# Editing a nanobody against a bacterial cold-shock protein

The starting design was a nanobody (VHH) modelled against the strands and adjoining loops of a bacterial cold-shock protein.

Target sequence: MSGRFLTNSRRTGCVSIEPRGSEREEDRTLKERGLVKWFNAAKGYGFIQRDTGEDVFVHFTAIEMSGYRSLDEGTEVEYMLYQGPKGLLARDVIPAAVAVGD

Starting design: EVQLLESGGGLVQPGGSLRLSCAASGFGSDDIMEYWVRQAPGKGPEWVSTINWIDNSIYYADSVKGRFTISRDNSKNTLYLQMNSLRAEDTAVYYCAKLPSGGSDYPPDYRGQGTLVTVSS

Folding the sequences together gives this model.
Amino acid sequence: MSGRFLTNSRRTGCVSIEPRGSEREEDRTLKERGLVKWFNAAKGYGFIQRDTGEDVFVHFTAIEMSGYRSLDEGTEVEYMLYQGPKGLLARDVIPAAVAVGD
Amino acid sequence: EVQLLESGGGLVQPGGSLRLSCAASGFGSDDIMEYWVRQAPGKGPEWVSTINWIDNSIYYADSVKGRFTISRDNSKNTLYLQMNSLRAEDTAVYYCAKLPSGGSDYPPDYRGQGTLVTVSS
Repeated sequence: MSGRFLTNSRRTGCVSIEPRGSEREEDRTLKERGLVKWFNAAKGYGFIQRDTGEDVFVHFTAIEMSGYRSLDEGTEVEYMLYQGPKGLLARDVIPAAVAVGD
Repeated sequence: EVQLLESGGGLVQPGGSLRLSCAASGFGSDDIMEYWVRQAPGKGPEWVSTINWIDNSIYYADSVKGRFTISRDNSKNTLYLQMNSLRAEDTAVYYCAKLPSGGSDYPPDYRGQGTLVTVSS
């Protein structure tokens, strides 16, 4: 009864098909980039346009900027997309000039 | 056609209270937002408070947070702004406004003629 051999099956080197791009994938929720279509600080809201053409509502309270709580037209932003019962809404909106460094 | 009528403004001493009303009529629109804006003499418009129907949330400007409360009576189709602890800097004409669904191309705002609030000792 002394068959002390732990068989070590060869874990096959099946290369999982990884999409191209970097090996580091940030597993984030639905962060997107878009361009500010317009924003009216006096009214406290505006819209971001997606590449697909839909408009996404942004209230100024969703803007995550130190010291700055407005958006200029044409600014590229990153945001979390939410689908509400009456349309699309942006949260956690920041200017997209911030790059993730390596 | 949508009509909005603000009321409830007046002269009040600092520390006092007023309740503004915004009665709406002639609508069946599907609003995505209702809000209050004010304009002090010689200044541009300033956002005050919002009910956002997209996510059913309520927001206040930092200058009024803790002092003002926005609310709505759906049975009367009336938006309210309860203003407490009023200060001289709250002196302005107050307007209610709506943003209907589909108004993303810089839509016409539906707003009334406004109601004047004067806070003075």

All structures and outcomes here were computed, so they are plausible predictions that no measurement has confirmed. Numbering is sequential along each chain and follows no antibody scheme.

Binder Met33, Ile54 and Leu99 lay across a hydrophobic patch formed by target Tyr45, Phe47, Phe57 and Leu89, while Trp47 of the binder's framework met target Lys43, His59 and Phe60. Binder Asp55, Asp105 and Asp109 formed salt bridges with target Arg91, Lys37 and Lys43, respectively. Each step edited the incumbent, the best design up to that point, and was compared with it.

## Step 1: L99I

With L99I in CDR3, computed binding went down. Binder Leu99 had rested against target Tyr45 and Phe47, whereas the variant could not be placed reliably. Isoleucine is equally large but branches nearer the backbone, which may have suited these rings less well. The starting design remained the incumbent.

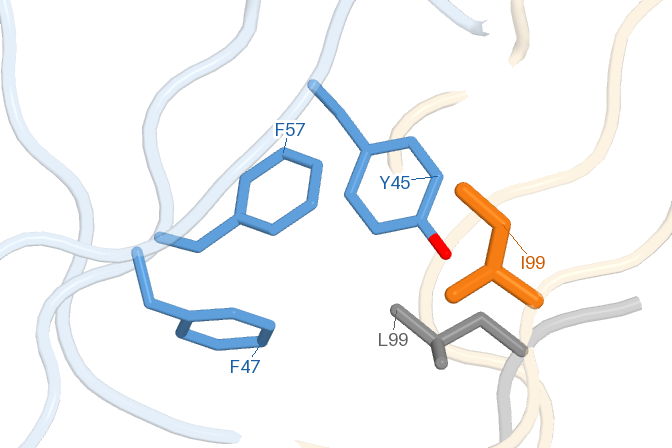
L99I is shown with target Tyr45, Phe47 and Phe57, with the old side chain gray, the new one orange and target residues blue. Here and below, any dashes link polar atoms that lie close in one sampled model; the text counts only contacts that most of the models share.

## Step 2: G103S

G103S in CDR3 left the score about level and was not kept. Binder Gly103 had only grazed target Trp38 and Phe47, and serine grazed just the latter. A small side chain at this fringe apparently offered little.

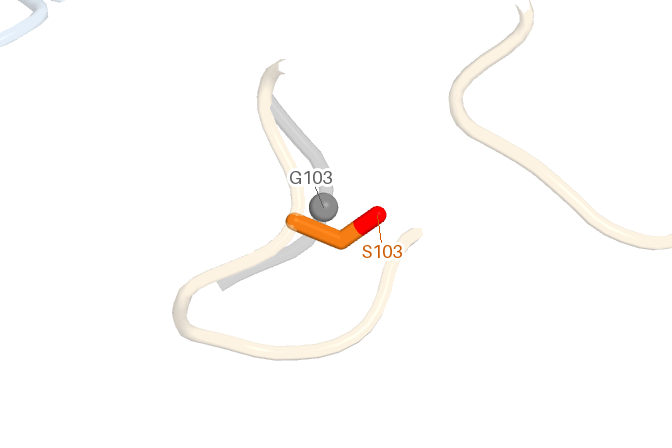
G103S is shown with no target residue near enough to draw.

## Step 3: N52I/D109E

N52I/D109E, in CDR2 and CDR3, was far superior by the score and became the incumbent. Binder Asn52 had scarcely reached target Phe57 and Leu89, but Ile52 settled against both and against target His59, putting a nonpolar group on a largely nonpolar surface. Binder Glu109 kept the salt bridge to target Lys43 and the hydrogen bond to target Tyr45, and its longer chain also lay against that tyrosine.

Elsewhere, binder Ile32 gained contact with target Phe57, and binder Ile54 with target Tyr82, while binder Asp31 lost a backbone hydrogen bond to target Lys86. Fuller packing plausibly explained the gain, but neither edit was tried alone.

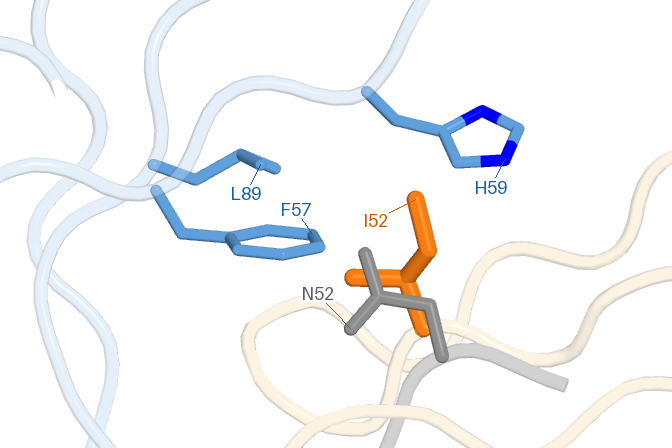
N52I is shown with target Phe57, His59 and Leu89.

## Step 4: I52W/D105Y

Computed binding went down sharply with I52W/D105Y, in CDR2 and CDR3, and the pair was dropped. No dependable complex emerged. Tryptophan may have been too large for the space binder Ile52 filled beside target Phe57, His59 and Leu89, and tyrosine lacked the charge that had paired binder Asp105 with target Lys37.

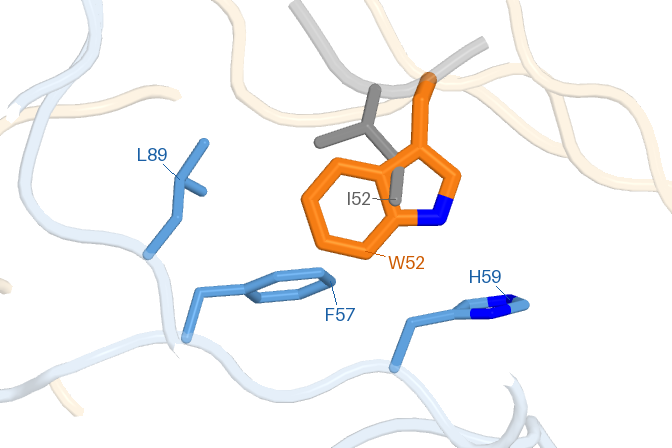
I52W is shown with target Phe57, His59 and Leu89.

## Step 5: S104F

The CDR3 edit S104F was inferior by the score, so serine stayed. Phenylalanine preserved the backbone hydrogen bond to target Trp38 and the packing against target Phe47 and Asp55, but lost serine's hydrogen bonds to target Lys37 and Asp55. The hydroxyl seemed to be worth more here than an added ring.

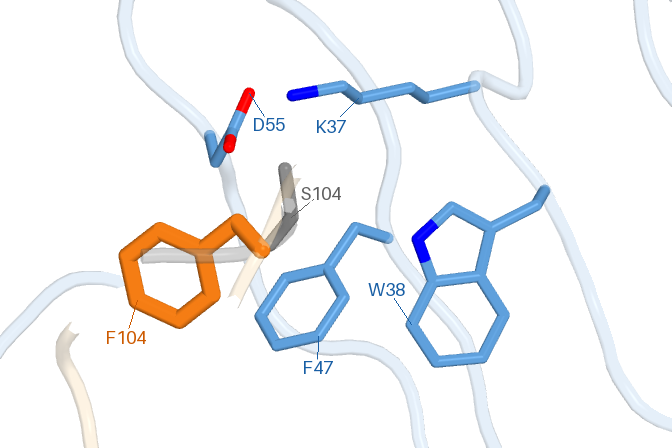
S104F is shown with target Lys37, Trp38, Phe47 and Asp55.

## Step 6: Y59F

After Y59F in CDR2, computed binding was essentially unchanged, and the incumbent stood. Either ring leaned on target Thr61, suggesting that the hydroxyl of binder Tyr59 contributed little.

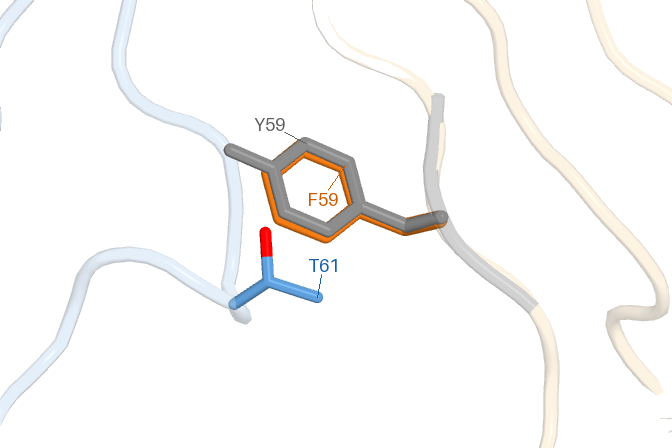
Y59F is shown with target Thr61.

## Step 7: E109Y

E109Y in CDR3 proved far inferior by the score and was discarded. Binder Glu109 had joined a salt bridge to target Lys43 with a hydrogen bond to target Tyr45. The variant's position was uncertain, but a bulky, neutral ring was probably a poor substitute for a carboxylate beside lysine.

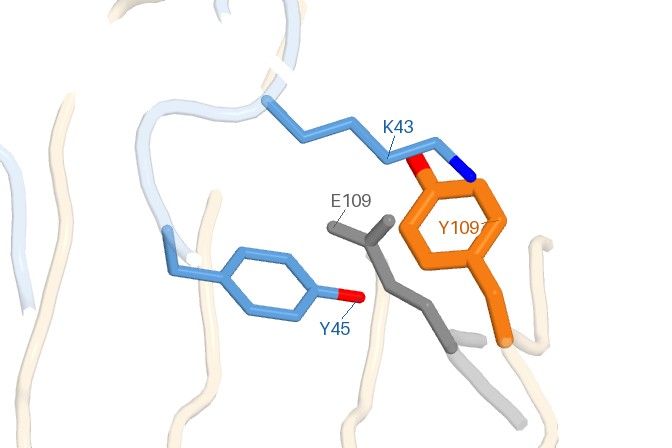
E109Y is shown with target Lys43 and Tyr45.

## Step 8: Y35P

Y35P in CDR1 sent computed binding down steeply and was not retained. In the incumbent, binder Tyr35 only brushed target Lys43 and Tyr45, so lost contacts hardly explained why the variant had no reliable placement. Proline restricts the backbone and lacks an amide hydrogen, and it may have disturbed the nanobody's own fold.

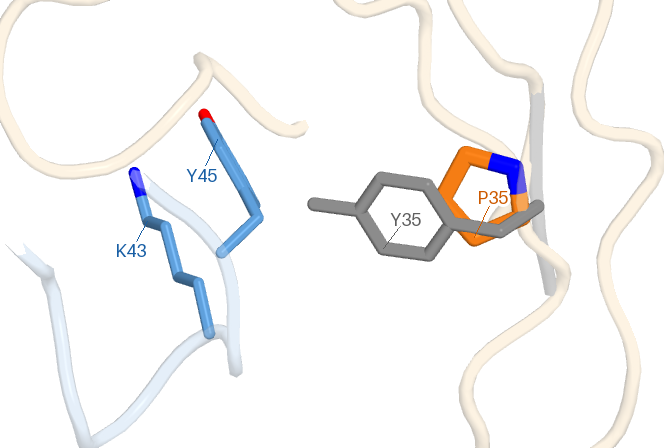
Y35P is laid onto the earlier design's pose, with target Lys43 and Tyr45.

## Step 9: D55Q/Y59F

By the score, the CDR2 pair D55Q/Y59F was far inferior, and the incumbent stayed. Binder Asp55 had touched target Tyr82 and Leu89 and paired with target Arg91, while binder Tyr59 had met target Thr61. The variant's contacts were unresolved. Since Y59F alone had been neutral, suspicion fell on glutamine, which cannot form a salt bridge.

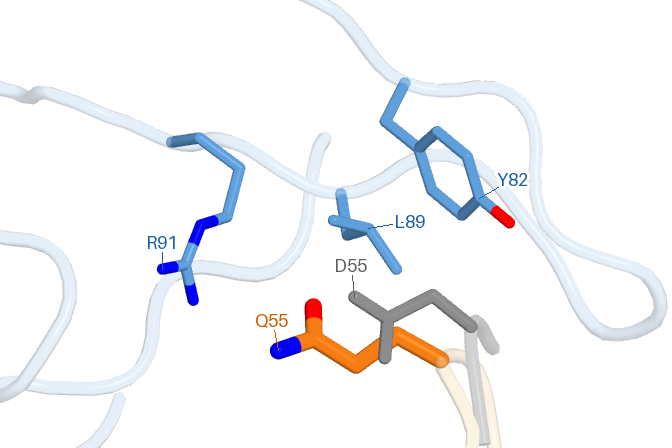
D55Q is shown with target Tyr82, Leu89 and Arg91.

## Step 10: M33F/Y59T

With M33F/Y59T, in CDR1 and CDR2, computed binding went far down, and neither edit was kept. The model gave no trustworthy arrangement. A rigid ring may not have fitted where the binder's flexible Met33 lay against target Tyr45 and Phe57, or threonine may have been too short to reach target Thr61. The two effects could not be separated.

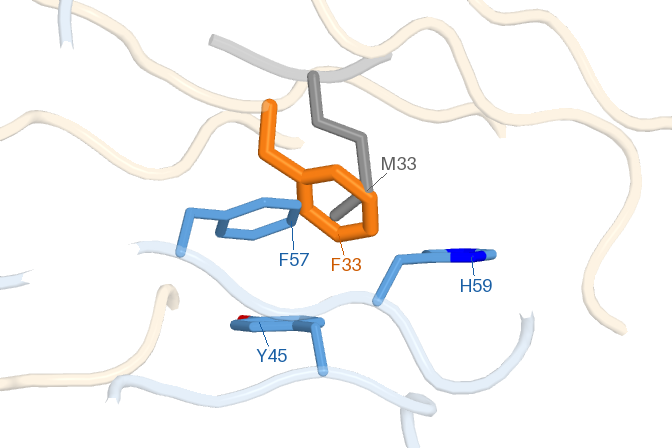
M33F is shown with target Tyr45, Phe57 and His59.

## Step 11: D30N/D105I

D30N/D105I, in CDR1 and CDR3, roughly tied with the incumbent and did not replace it. Binder position 30 had no lasting target contact in either form. Binder Ile105 gave up the salt bridge to target Lys37 and only skimmed target Lys37, Trp38 and Asp55. Binder Ser104 also lost its hydrogen bond to that lysine, while binder Thr50 gained one to target His59. The bridge therefore appeared dispensable, or its loss was offset.

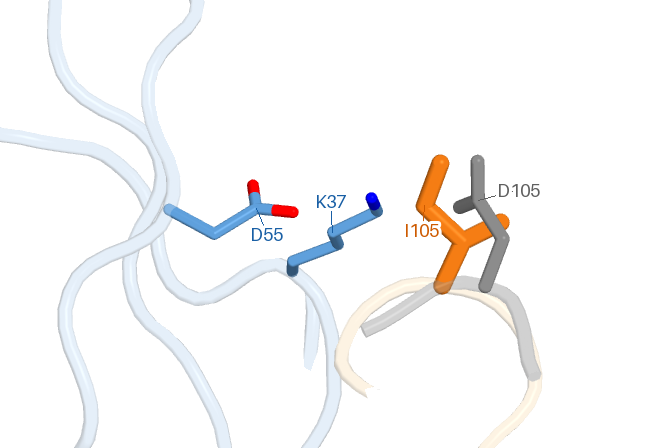
D105I is shown with target Lys37 and Asp55.

## Step 12: D55E/E109D

D55E/E109D, in CDR2 and CDR3, was far inferior by the score and was set aside. Both charges were preserved, yet the complex became uncertain. The acid facing target Arg91 had grown and the one facing target Lys43 and Tyr45 had shrunk, so reach probably mattered as well as charge. Binder Asp109 had formed its bridge in the starting design, which hinted at trouble with D55E without isolating it.

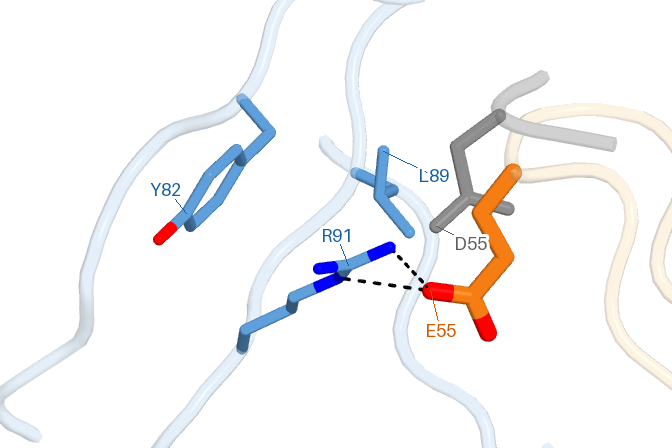
D55E is shown with target Tyr82, Leu89 and Arg91.

## Step 13: I54Y/D105Q

I54Y/D105Q, in CDR2 and CDR3, brought computed binding down greatly and was rejected. Binder Ile54 had nestled among target Phe57, Tyr82, Gly87, Leu88 and Leu89, but the variant could not be located with certainty. Loss of the bridge from binder Asp105 to target Lys37 had been tolerated in step 11, making crowding by tyrosine the likelier cause.

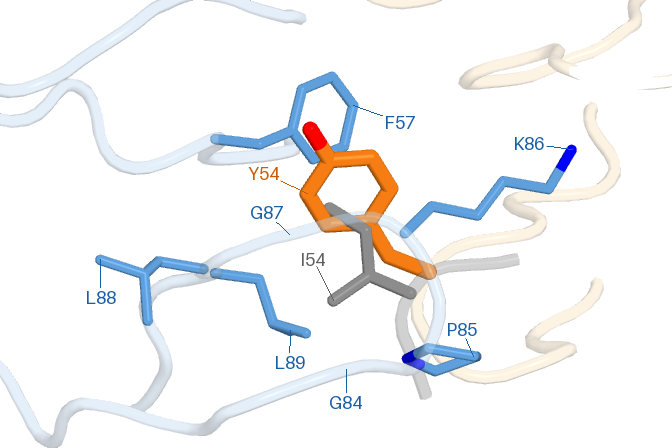
I54Y is shown with target Phe57 and the stretch from Gly84 to Leu89.

## Step 14: D55Y/E109I

The variant D55Y/E109I, edited in CDR2 and CDR3, came out far inferior by the score and went no further. It lacked the acids that had paired with target Arg91 and Lys43, and no convincing complex was predicted. Losing either salt bridge could have contributed.

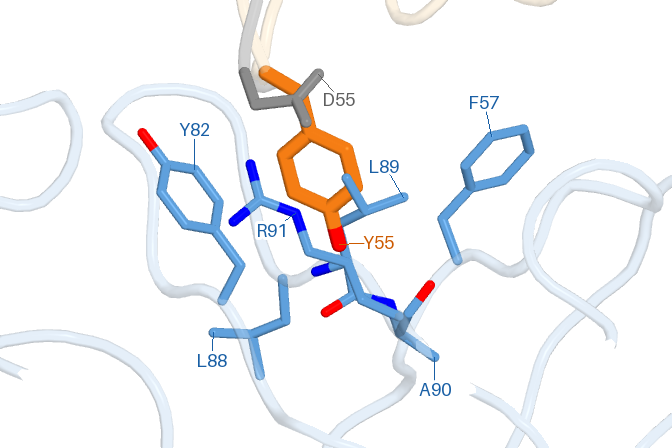
D55Y is laid onto the earlier design's pose, with target Phe57, Tyr82, Leu88, Leu89, Ala90 and Arg91.

## Step 15: D55A

Computed binding went down by a wide margin with D55A in CDR2, so aspartate stayed. Alanine removed the carboxylate facing target Arg91 and offered less surface to target Tyr82 and Leu89, and the binding mode was left undefined. Because this edit came alone and added no bulk, it was the clearest evidence that binder Asp55 itself supported the interface.

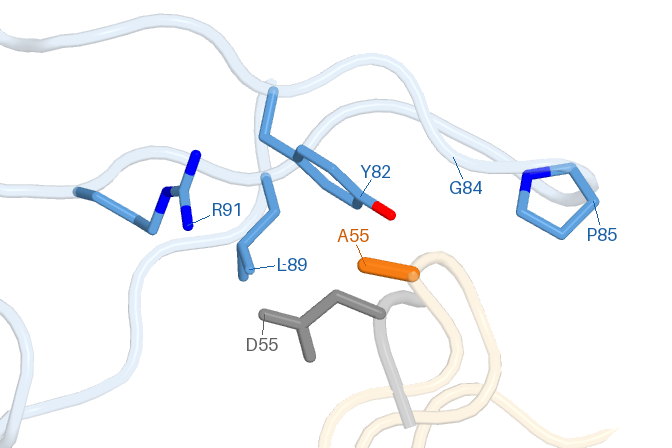
D55A is shown with target Tyr82, Gly84, Pro85, Leu89 and Arg91.

## Step 16: T50H

T50H in CDR2 was far inferior by the score and was not adopted. Histidine kept threonine's contact with target His59 and added a hydrogen bond to it, while binder Trp53 gained packing against target Lys86. These contacts did not explain the decline.

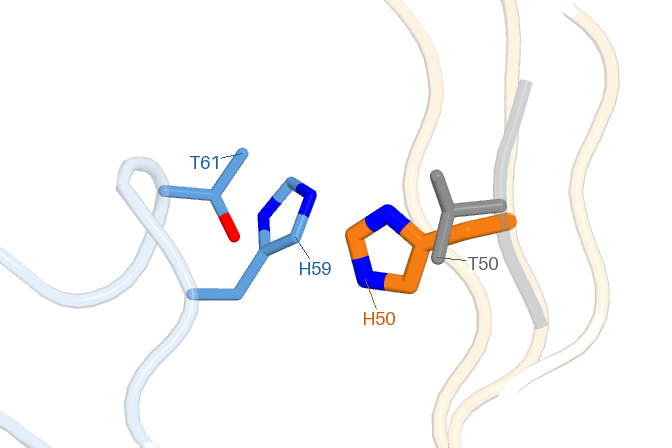
T50H is shown with target His59 and Thr61.

## Step 17: Y106G

With Y106G in CDR3, computed binding went up, and the variant became the incumbent. Binder Tyr106 had touched target Trp38 at the start but by now had no persistent target contact, and neither did glycine. Nearby, binder Ser104 shifted its packing from target Asp55 to target Trp38. The benefit was probably indirect, with glycine perhaps letting the loop settle differently.

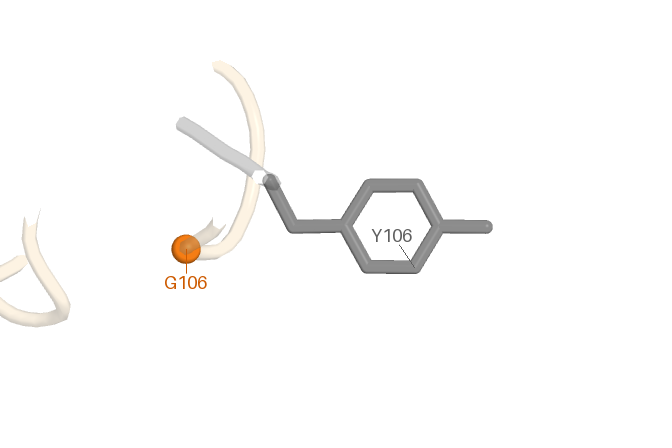
Y106G is shown with no target residue near enough to draw.

## Step 18: W53N/L99W

W53N/L99W, in CDR2 and CDR3, was far inferior by the score, leaving the incumbent in place. Binder Trp53 had made only glancing contact with target Lys86, whereas binder Leu99 had sat against target Tyr45 and Phe57. The variant had no well-defined placement. Tryptophan may have overfilled leucine's space, although W53N could not be ruled out.

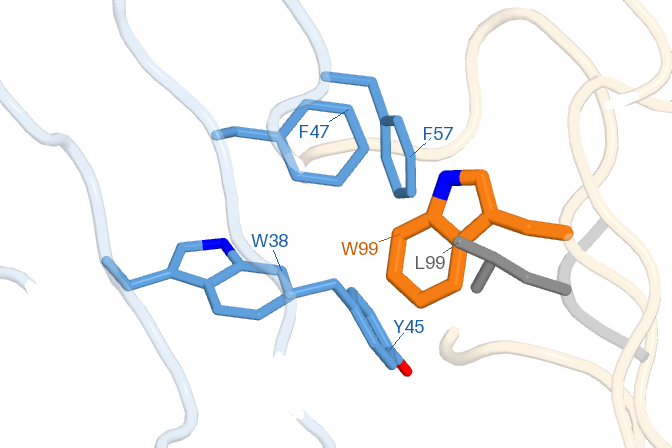
L99W is shown with target Trp38, Tyr45, Phe47 and Phe57.

## The final design: N52I/Y106G/D109E

The best design carried N52I/D109E from step 3 and Y106G from step 17. It was far superior to the start by the score, and its interface was predicted with confidence.

Final design: EVQLLESGGGLVQPGGSLRLSCAASGFGSDDIMEYWVRQAPGKGPEWVSTIIWIDNSIYYADSVKGRFTISRDNSKNTLYLQMNSLRAEDTAVYYCAKLPSGGSDGPPEYRGQGTLVTVSS

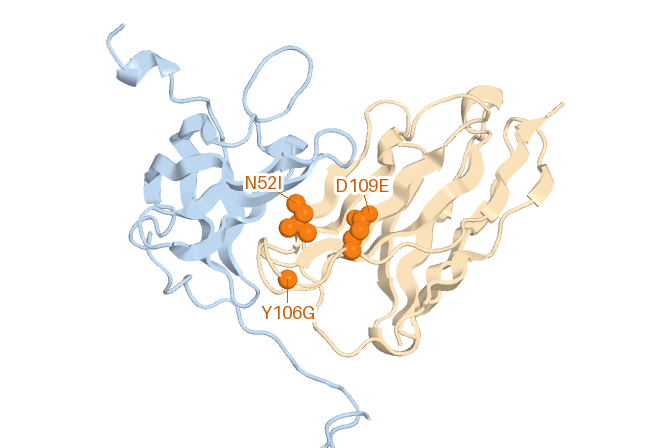
The final complex is shown with the target pale blue, the binder pale orange and the side chains that differ from the start as orange spheres.

## What the target wanted from a binder

The predictions favored medium-sized nonpolar side chains over the target's aromatic face. Binder Ile52 and Ile54 covered target Phe57 and Leu89, while binder Met33 and Leu99 covered target Tyr45 and Phe57. Every variant with an aromatic residue at one of these binder positions fared far worse, though each carried a second edit. Even isoleucine was disfavored at position 99.

Around that core, they favored acids of suitable length: binder Asp55 for target Arg91, and binder Glu109 for target Lys43 and Tyr45. Binder Ser104 supplied a small hydrogen-bonding group for target Lys37 and Asp55, and glycine was preferred to tyrosine at binder position 106. The charge of binder Asp105 and the hydroxyl of binder Tyr59 seemed optional.

On these predictions, the changes to avoid in the binder were neutral residues at 55 or 109, added bulk in the core, phenylalanine at 104, histidine at 50 and proline at 35.